# Designing a minibinder against a DUF1830 domain

An exposed β-strand poses a mixed chemical problem: its backbone needs hydrogen-bond partners, while its side chains may need either nonpolar cover or an opposite charge. The target here, a DUF1830 domain-containing protein from Pleurocapsales, offered such a strand, with leucine and phenylalanine set among glutamates and lysines. The structures and binding effects below, however plausible, were computed rather than measured.

Target sequence: MCALDRSVATPSDFQLLCFYINATSRIQVIRITNIPNFHWEKVILPGQKLLFETVADAQLEIHTSQNGANVIADVIPCQQLRVTEEKLKFTK

Starting binder sequence: NKKRLSMEFSEEEKKQIKERIYENIELLPLEGDYLILKFNGIGQLLVEVKLADLPDGPDNGVEVYKPFDKNTTIDEILDAIDEKFAEYRARIAQ

Folding the sequences together gives this model.
């Protein structure tokens, strides 16, 4: 059996820097599942913020617990989470 | 002109946010160094203020991080900024 050339997504292929805040009072599990071979999830506490890298077509699923059941509260294209950052120097 | 349906902050909104942050920085008893503003396309904002002479950590920053939506007015965002800076001033005065 020979290994042939294959494409596998790697961290160096990330094109988006993203920013998300759990501004609810609920614990969330956020997940990316729509990208082949790139399954990713994190638990995000109320008030917690996350800076993360991903690929352009990724969609972030927001899962919450309601009465012990996991429910999807939202699905956000990660392109909408792309960070715009400004750094401004100041002196009082 | 067509109105944007996006939750992105407009350039005018970003200007008002920056001006209000500078106003609050003038009230701090410490010298500043720089600020970092992070925005995303769903109306989330993080303000980080680096003050001179303080180590990195929770005492060297102000965070404003609410999910603002299309119904959130610019005045509500500016009020949230004022509130977080007031909390910060009270904390560092101890």
């Amino acid at each position: 059996m020979c290994a042939l050339d294959r494409s596998v997504a790697t961290p160096s292929d990330f094109q988006l820097l993203c920013f998300y805040i759990n501004a609810t009072s609920r614990i969330q599990v956020i997940r990316i599942t729509n990208i082949p071979n790139f399954h990713w999830e994190k638990v995000i506490l109320p008030g917690q913020k996350l800076l993360f890298e991903t690929v352009a077509d990724a969609q972030l699923e927001i899962h919450t617990s309601q009465n012990g059941a996991n429910v999807i509260a939202d699905v956000i294209p990660c392109q909408q989470l792309r960070v715009t950052e400004e750094k401004l120097k100041f002196t009082k | 002109n067509k109105k944007r349906l996006s939750m992105e902050f407009s350039e005018e909104e970003k200007k008002q946010i920056k001006e209000r942050i500078y106003e609050n920085i003038e009230l701090l008893p410490l010298e500043g160094d720089y600020l970092i503003l992070k925005f995303n396309g769903i109306g989330q904002l993080l303000v980080e203020v680096k003050l001179a002479d303080l180590p990195d950590g929770p005492d060297n920053g102000v965070e404003v991080y609410k999910p603002f939506d299309k119904n959130t007015t610019i005045d509500e965002i500016l009020d949230a900024i004022d509130e977080k800076f007031a909390e910060y001033r009270a904390r560092i005065a101890q």

The starting 94-residue minibinder, the initial running best, paired its first strand with target T84 through F90. Its first helix lay against target L88 and F90, and its second and third strands reached target F19, I21 and K49. All mutations were made in the binder.

## 1. Q44E

Editing the binder by Q44E was predicted to make it bind less strongly. On the second strand, glutamine had packed against target F19 and I21 and hydrogen-bonded to the I21 backbone. Glutamate kept these contacts and added target Y20, so lost contacts did not explain the decline. A charge beside nonpolar groups may have been costly in this pose.

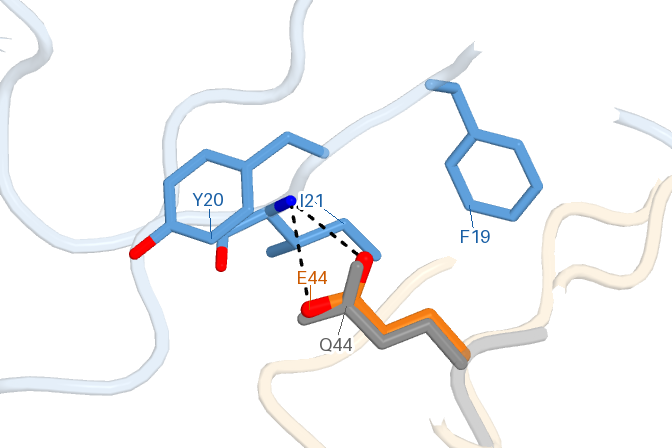
Q44E beside target F19, Y20 and I21, with the old side chain gray, the new one orange and target residues blue. These views use one predicted model apiece and draw its polar contacts as dashes; the text goes by what most predictions agree on, which may be fewer bonds.

## 2. E26Q

Swapped into the running best, E26Q left predicted binding essentially unaltered. Both side chains at this first-helix position only grazed target K92, suggesting that the charge contributed little. Binder I25 lost its backbone hydrogen bond to K92 without evident cost. The mutation was not retained.

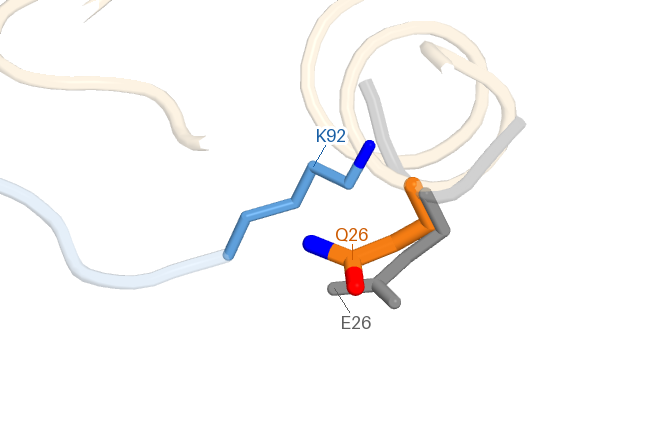
E26Q near target K92.

## 3. I25Q, L30F, D33N and K50Y

With I25Q, L30F, D33N and K50Y together, modelled binding dropped. Helix residue I25 had packed against target F90 and K92, whereas glutamine made no lasting contact. Loop residue 30 lost its backbone bond to target K92, and strand residue 33 lost both a salt bridge to target K89 and backbone pairing with F90. Position 50 had contributed little. This end of the interface apparently loosened, though no single mutation could be blamed.

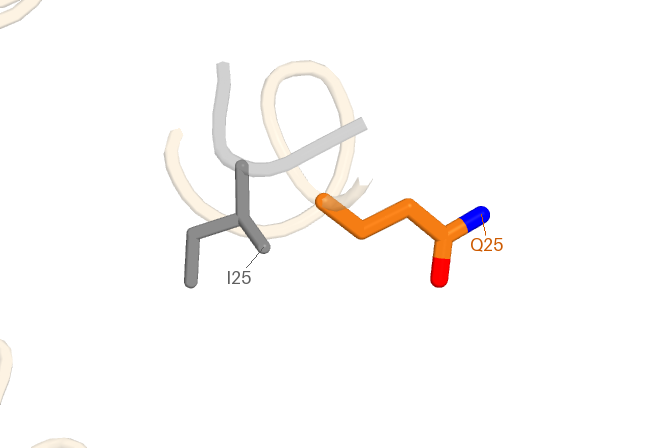
I25Q, with the old binder laid onto the new pose and no target residue close enough to draw.

## 4. L37A

The prediction for L37A was a loss of binding. Alanine preserved the first strand's backbone hydrogen bond to target E86, and binder K18 gained packing against that glutamate. The contacts therefore offered no explanation, although alanine's small size and lower strand propensity could have left the strand less well supported.

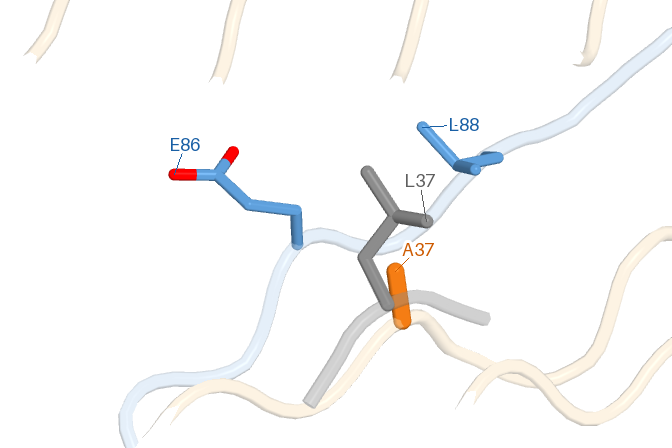
L37A beside target E86 and L88.

## 5. Y22V, I25Q, G32D and L46V

When Y22V, I25Q, G32D and L46V were introduced, predicted binding declined. V22 still touched target F90, but Q25 again lost the isoleucine's contacts, and D32 gave up glycine's glancing ones. On the second strand, residue 46 moved from target K49 to F19. Since binder V49 also left F90, thinner cover of that aromatic ring was a plausible cause.

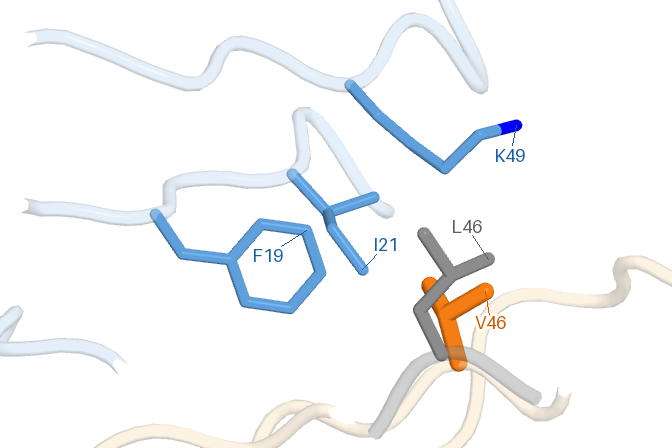
L46V among target F19, I21 and K49.

## 6. Q44S

A binder carrying Q44S was expected to bind far less strongly. No reliable pose emerged, so the new contacts could not be read. Serine may have been too short to reproduce glutamine's combination of packing on target F19 and I21 and hydrogen bonding to the I21 backbone.

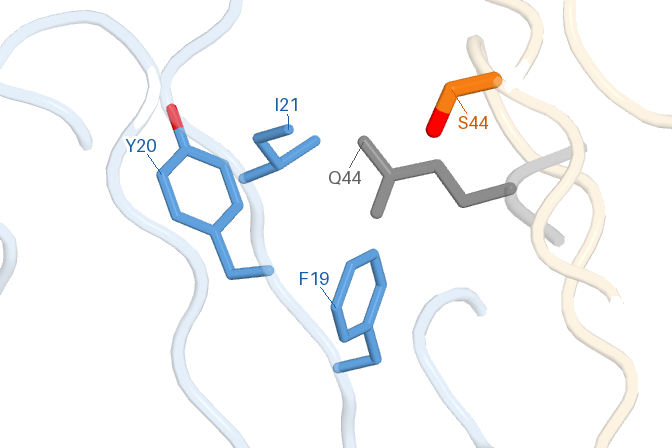
Q44S near target F19, Y20 and I21.

## 7. K18H

Placed in the running best, K18H impaired computed binding. Histidine preserved the helix's packing against target L88 but lost the salt bridge to target E86, as might be expected of a shorter, mostly neutral side chain. Backbone bonds from binder I25, L28 and L30 to target K92 also disappeared.

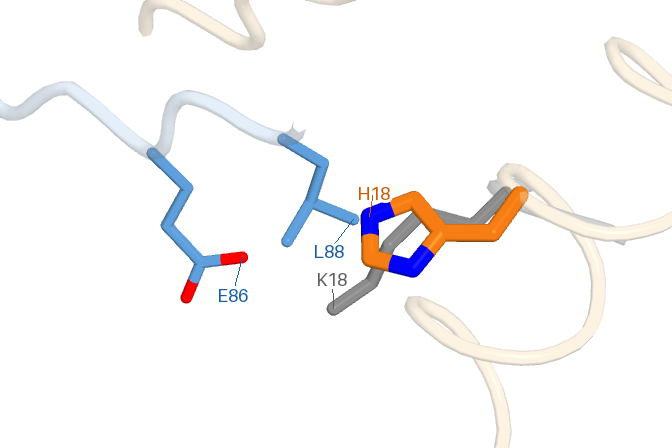
K18H beside target E86 and L88, with the old binder laid onto the new pose.

## 8. E48L

With E48L, modelled binding rose, and this variant became the running best. Neither side chain at this second-strand position made sustained contact with the target, so the benefit was presumably indirect, perhaps through a better-supported binder sheet. Binder K14 and E31 gained salt bridges to target E86 and K92, respectively, and binder F39 packed against target T84. The backbone bonds to K92 were lost here too, suggesting that they were dispensable.

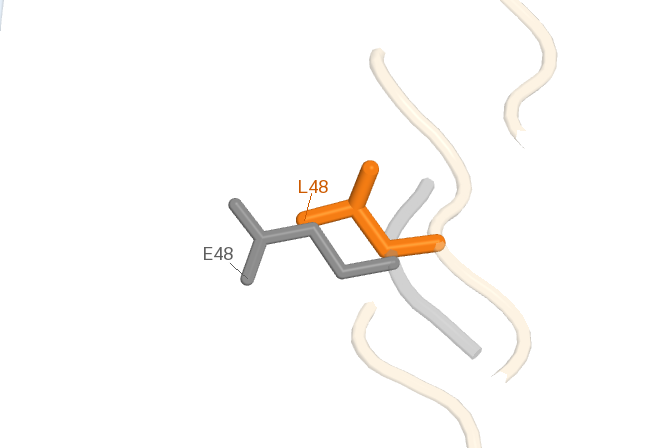
E48L, with no target residue close enough to draw.

## 9. L35T, I36V, N40I and Q44R

The prediction for L35T, I36V, N40I and Q44R together was a loss. The pairing between strands slipped by one residue: V36 replaced residue 35 as the backbone partner of target L88, and I40 paired with target T84. R44 bonded to the backbones of target F19 and L81 instead of I21. These new bonds apparently did not repay the loss of L35's packing on target L88 and F90 and of both recently gained salt bridges.

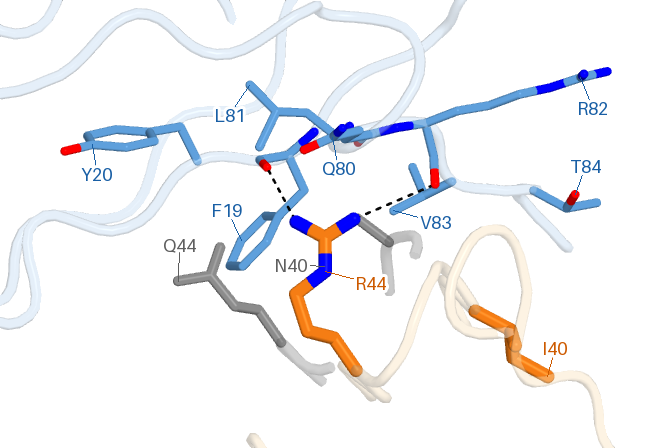
Q44R and N40I near target F19, Y20 and Q80 through T84.

## 10. Y22L, E31T, L37F and K38Q

When Y22L, E31T, L37F and K38Q entered the running best, predicted binding declined sharply. In a shifted pose, L22 left target F90, and F37 lacked the leucine's backbone bond to target E86. The neutral T31 and Q38 gave up salt bridges to target K92 and E85, respectively. Packing, strand pairing and charge matching all suffered, leaving the individual costs unresolved.

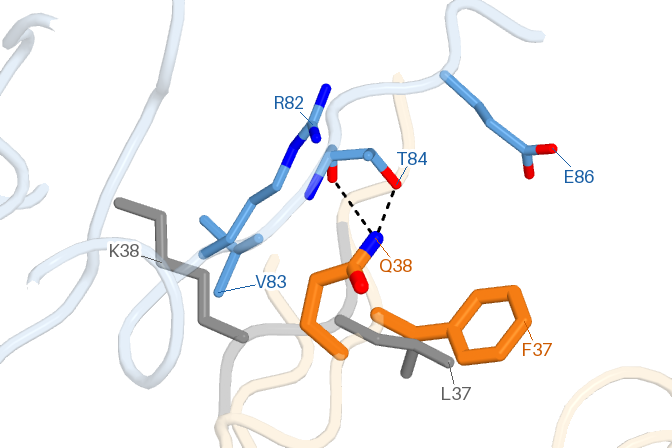
K38Q and L37F near target R82, V83, T84 and E86, with the old binder laid onto the new pose.

## 11. I21V, I25E, L37F and Q44E

Edited by I21V, I25E, L37F and Q44E, the binder was predicted to bind much less strongly. It adopted a different pose, in which helix positions 21 and 25 both left target F90. F37 paired with target T84 instead of E86, and E44 lost its hold on target I21. A new salt bridge from E25 to target K92 seemed poor compensation for the lost hydrophobic packing.

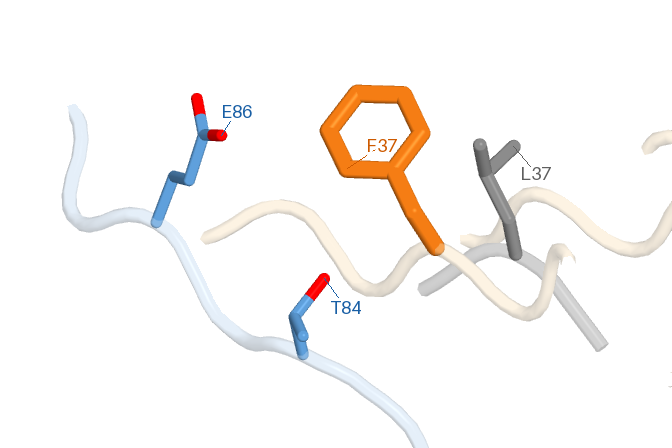
L37F beside target T84 and E86, with the old binder laid onto the new pose.

## 12. L35T

Swapped in alone, L35T weakened computed binding. Leucine had paired with the backbone of target L88 and packed against L88 and F90; threonine instead rested against target E85 in a shifted pose. Binder Y22 gained contacts with target E86 and L88, but the smaller, more polar threonine probably could not anchor the strand as leucine had.

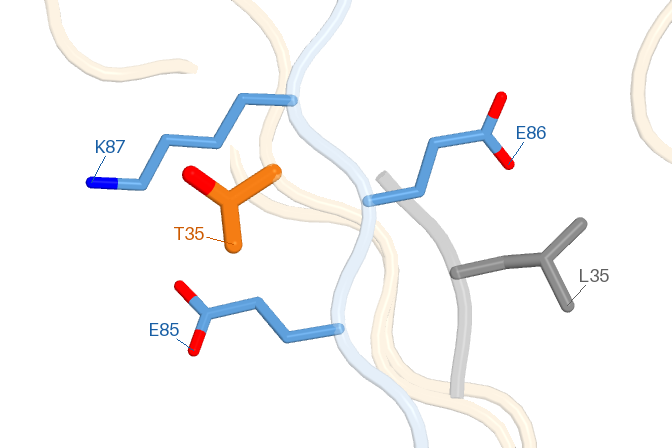
L35T near target E85, E86 and K87, with the old binder laid onto the new pose.

## 13. N40F

With N40F, modelled binding rose, giving a new running best. Asparagine, near the end of the first strand, had bonded to the backbone of target F19 and touched L81. Phenylalanine instead paired through its backbone with target T84 and packed against E86. The pose shifted, and binder E8 gained a salt bridge to target R82, while those from binder K14 and E31 were lost.

A one-residue slip matters because successive side chains point to opposite faces of a sheet. Variant 9 had slipped similarly yet lost ground, so the new register alone was probably insufficient. The broad ring lying against glutamate's methylene groups may have helped.

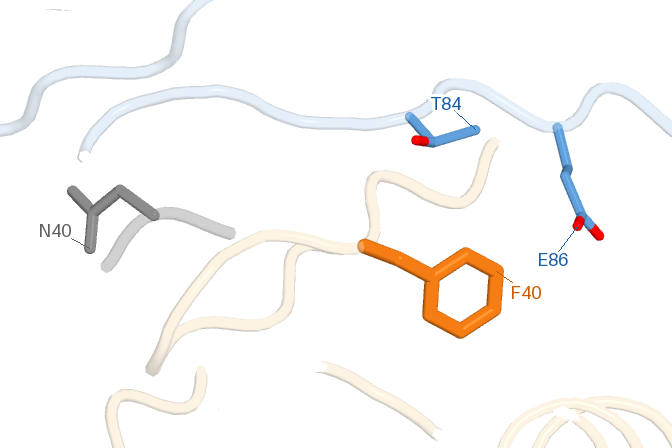
N40F beside target T84 and E86, with the old binder laid onto the new pose.

## 14. E31V, I42M, Q44L and L48D

The prediction for E31V, I42M, Q44L and L48D was a large loss. L48 had by now come to pack against target M1 and L4, and aspartate abandoned both. Loop residue 42 moved from target Q80 and R82 to Y20 and L81, L44 only brushed target F19 and I21, and V31 added contact with target F90. Placing a charge at the nonpolar position 48 was a likely contributor, though it was not tested alone.

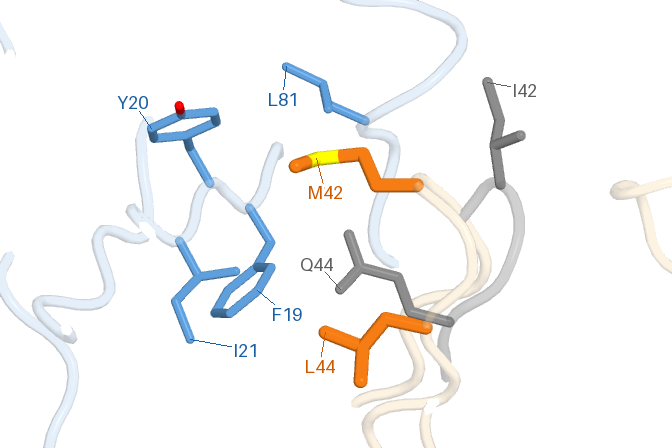
I42M and Q44L near target F19, Y20, I21 and L81, with the old binder laid onto the new pose.

## 15. L37F, K38I, Q44E and G57S

When L37F, K38I, Q44E and G57S were introduced, predicted binding improved, and all four were carried forward. F37 kept the leucine's packing against target M1 and K87. I38 preserved backbone pairing with target E86 but surrendered its salt bridge, which binder K18 took over. E44 still touched target F19, while loop residue 57 lost a marginal contact with target C2.

A larger ring at 37 and a strand-favoring isoleucine at 38 might have helped, but the credit could not be divided. L37F and Q44E had both appeared in losing variants before the register changed, suggesting that their effects depended on context.

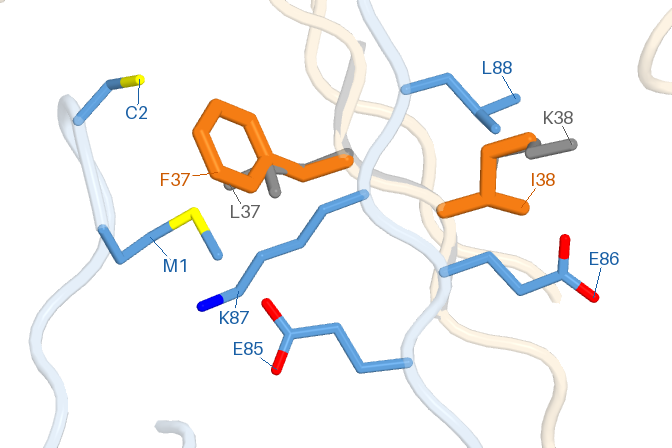
L37F and K38I near target M1, C2 and E85 through L88.

## 16. E63W

With the mutation E63W, the binder was expected to bind far less strongly. On the third strand, glutamate had packed against target K49 and formed a salt bridge with it. The tryptophan variant yielded no dependable pose; lost charge pairing, added bulk or both could have been responsible.

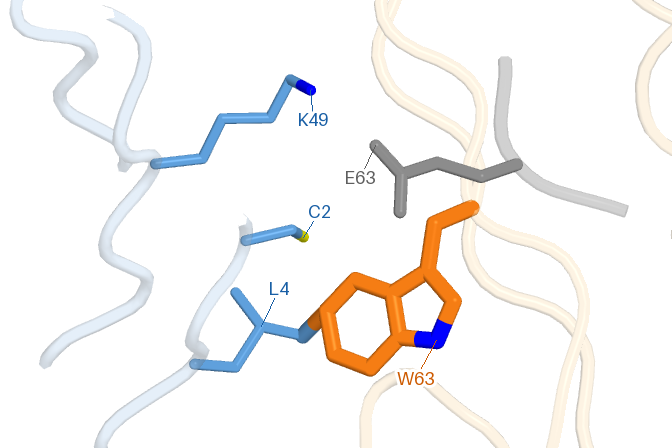
E63W near target C2, L4 and K49.

## 17. I42V, K50R, D56S and E63D

Swapped into the running best, I42V, K50R, D56S and E63D severely impaired computed binding. The pose shifted, and all four positions disengaged: 42 from target Q80 and R82, 50 and 56 from target C2, and 63 from target K49. Aspartate preserved the charge at 63, hinting that reach also mattered, although the accompanying mutations prevented a firm conclusion.

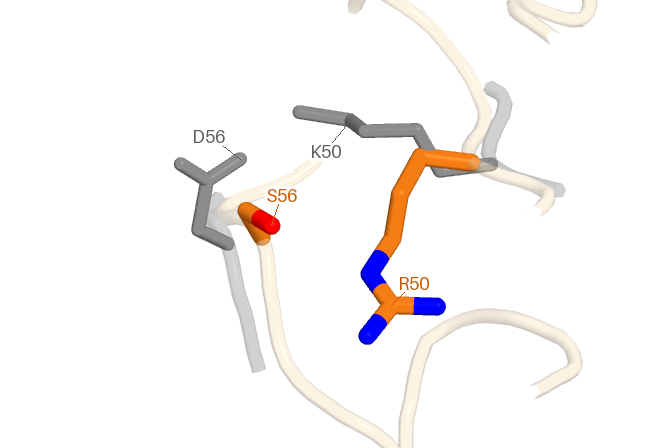
D56S and K50R, with the old binder laid onto the new pose and no target residue close enough to draw.

## 18. Y22N

With Y22N, modelled binding held roughly steady, and the running best was kept. Asparagine packed against target F90 as tyrosine had, suggesting that this helix position did not require an aromatic ring.

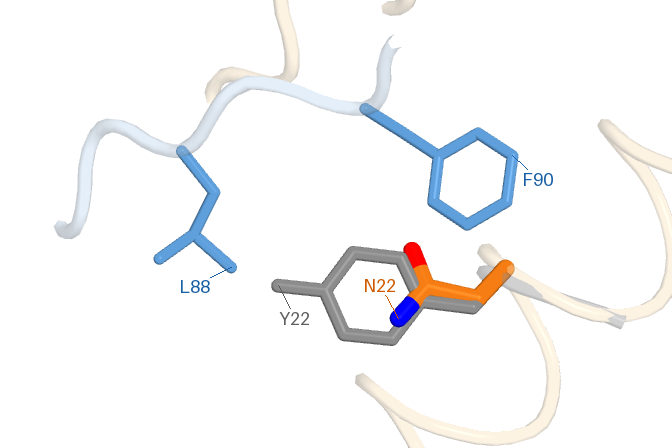
Y22N beside target L88 and F90.

## The resulting design

The best design overall was variant 15, which carried L37F, K38I, N40F, Q44E, E48L and G57S. It was predicted to bind far better than the starting design, with a confidently modelled interface.

Final binder sequence: NKKRLSMEFSEEEKKQIKERIYENIELLPLEGDYLIFIFFGIGELLVLVKLADLPDSPDNGVEVYKPFDKNTTIDEILDAIDEKFAEYRARIAQ

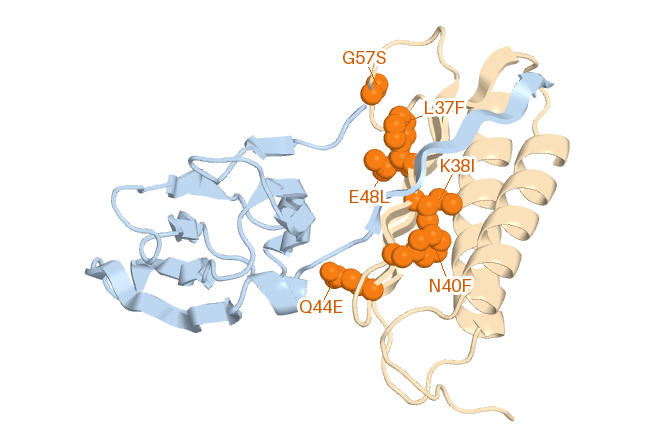
The final complex, with the target pale blue, the binder pale orange and side chains that differ from the start as orange spheres.

## What the target wanted

The predictions favored a continuous strand pairing, with binder positions 32, 34, 36, 38 and 40 bonded to the backbones of target K92, F90, L88, E86 and T84, respectively. Large nonpolar side chains suited this strand: F37 against target M1 and K87, F39 against target L17, L51 and V83, and F40 against target E86. Beyond it, binder I25 covered target F90, L48 covered target L4, and L46 and Y65 gathered around target F19. Position 22 tolerated a smaller, polar residue.

The favored charges were long enough to reach their partners: binder K18 to target E86, E63 to target K49, and E8 to target R82. The predictions argued against histidine at 18 and tryptophan at 63 and, in the original register, against threonine at 35, alanine at 37 and serine at 44. Polar residues at 25 and aspartate at 48 also looked worth avoiding, though they were tested only in combinations. Above all, the predictions favored choosing each side chain for the strand register it would occupy.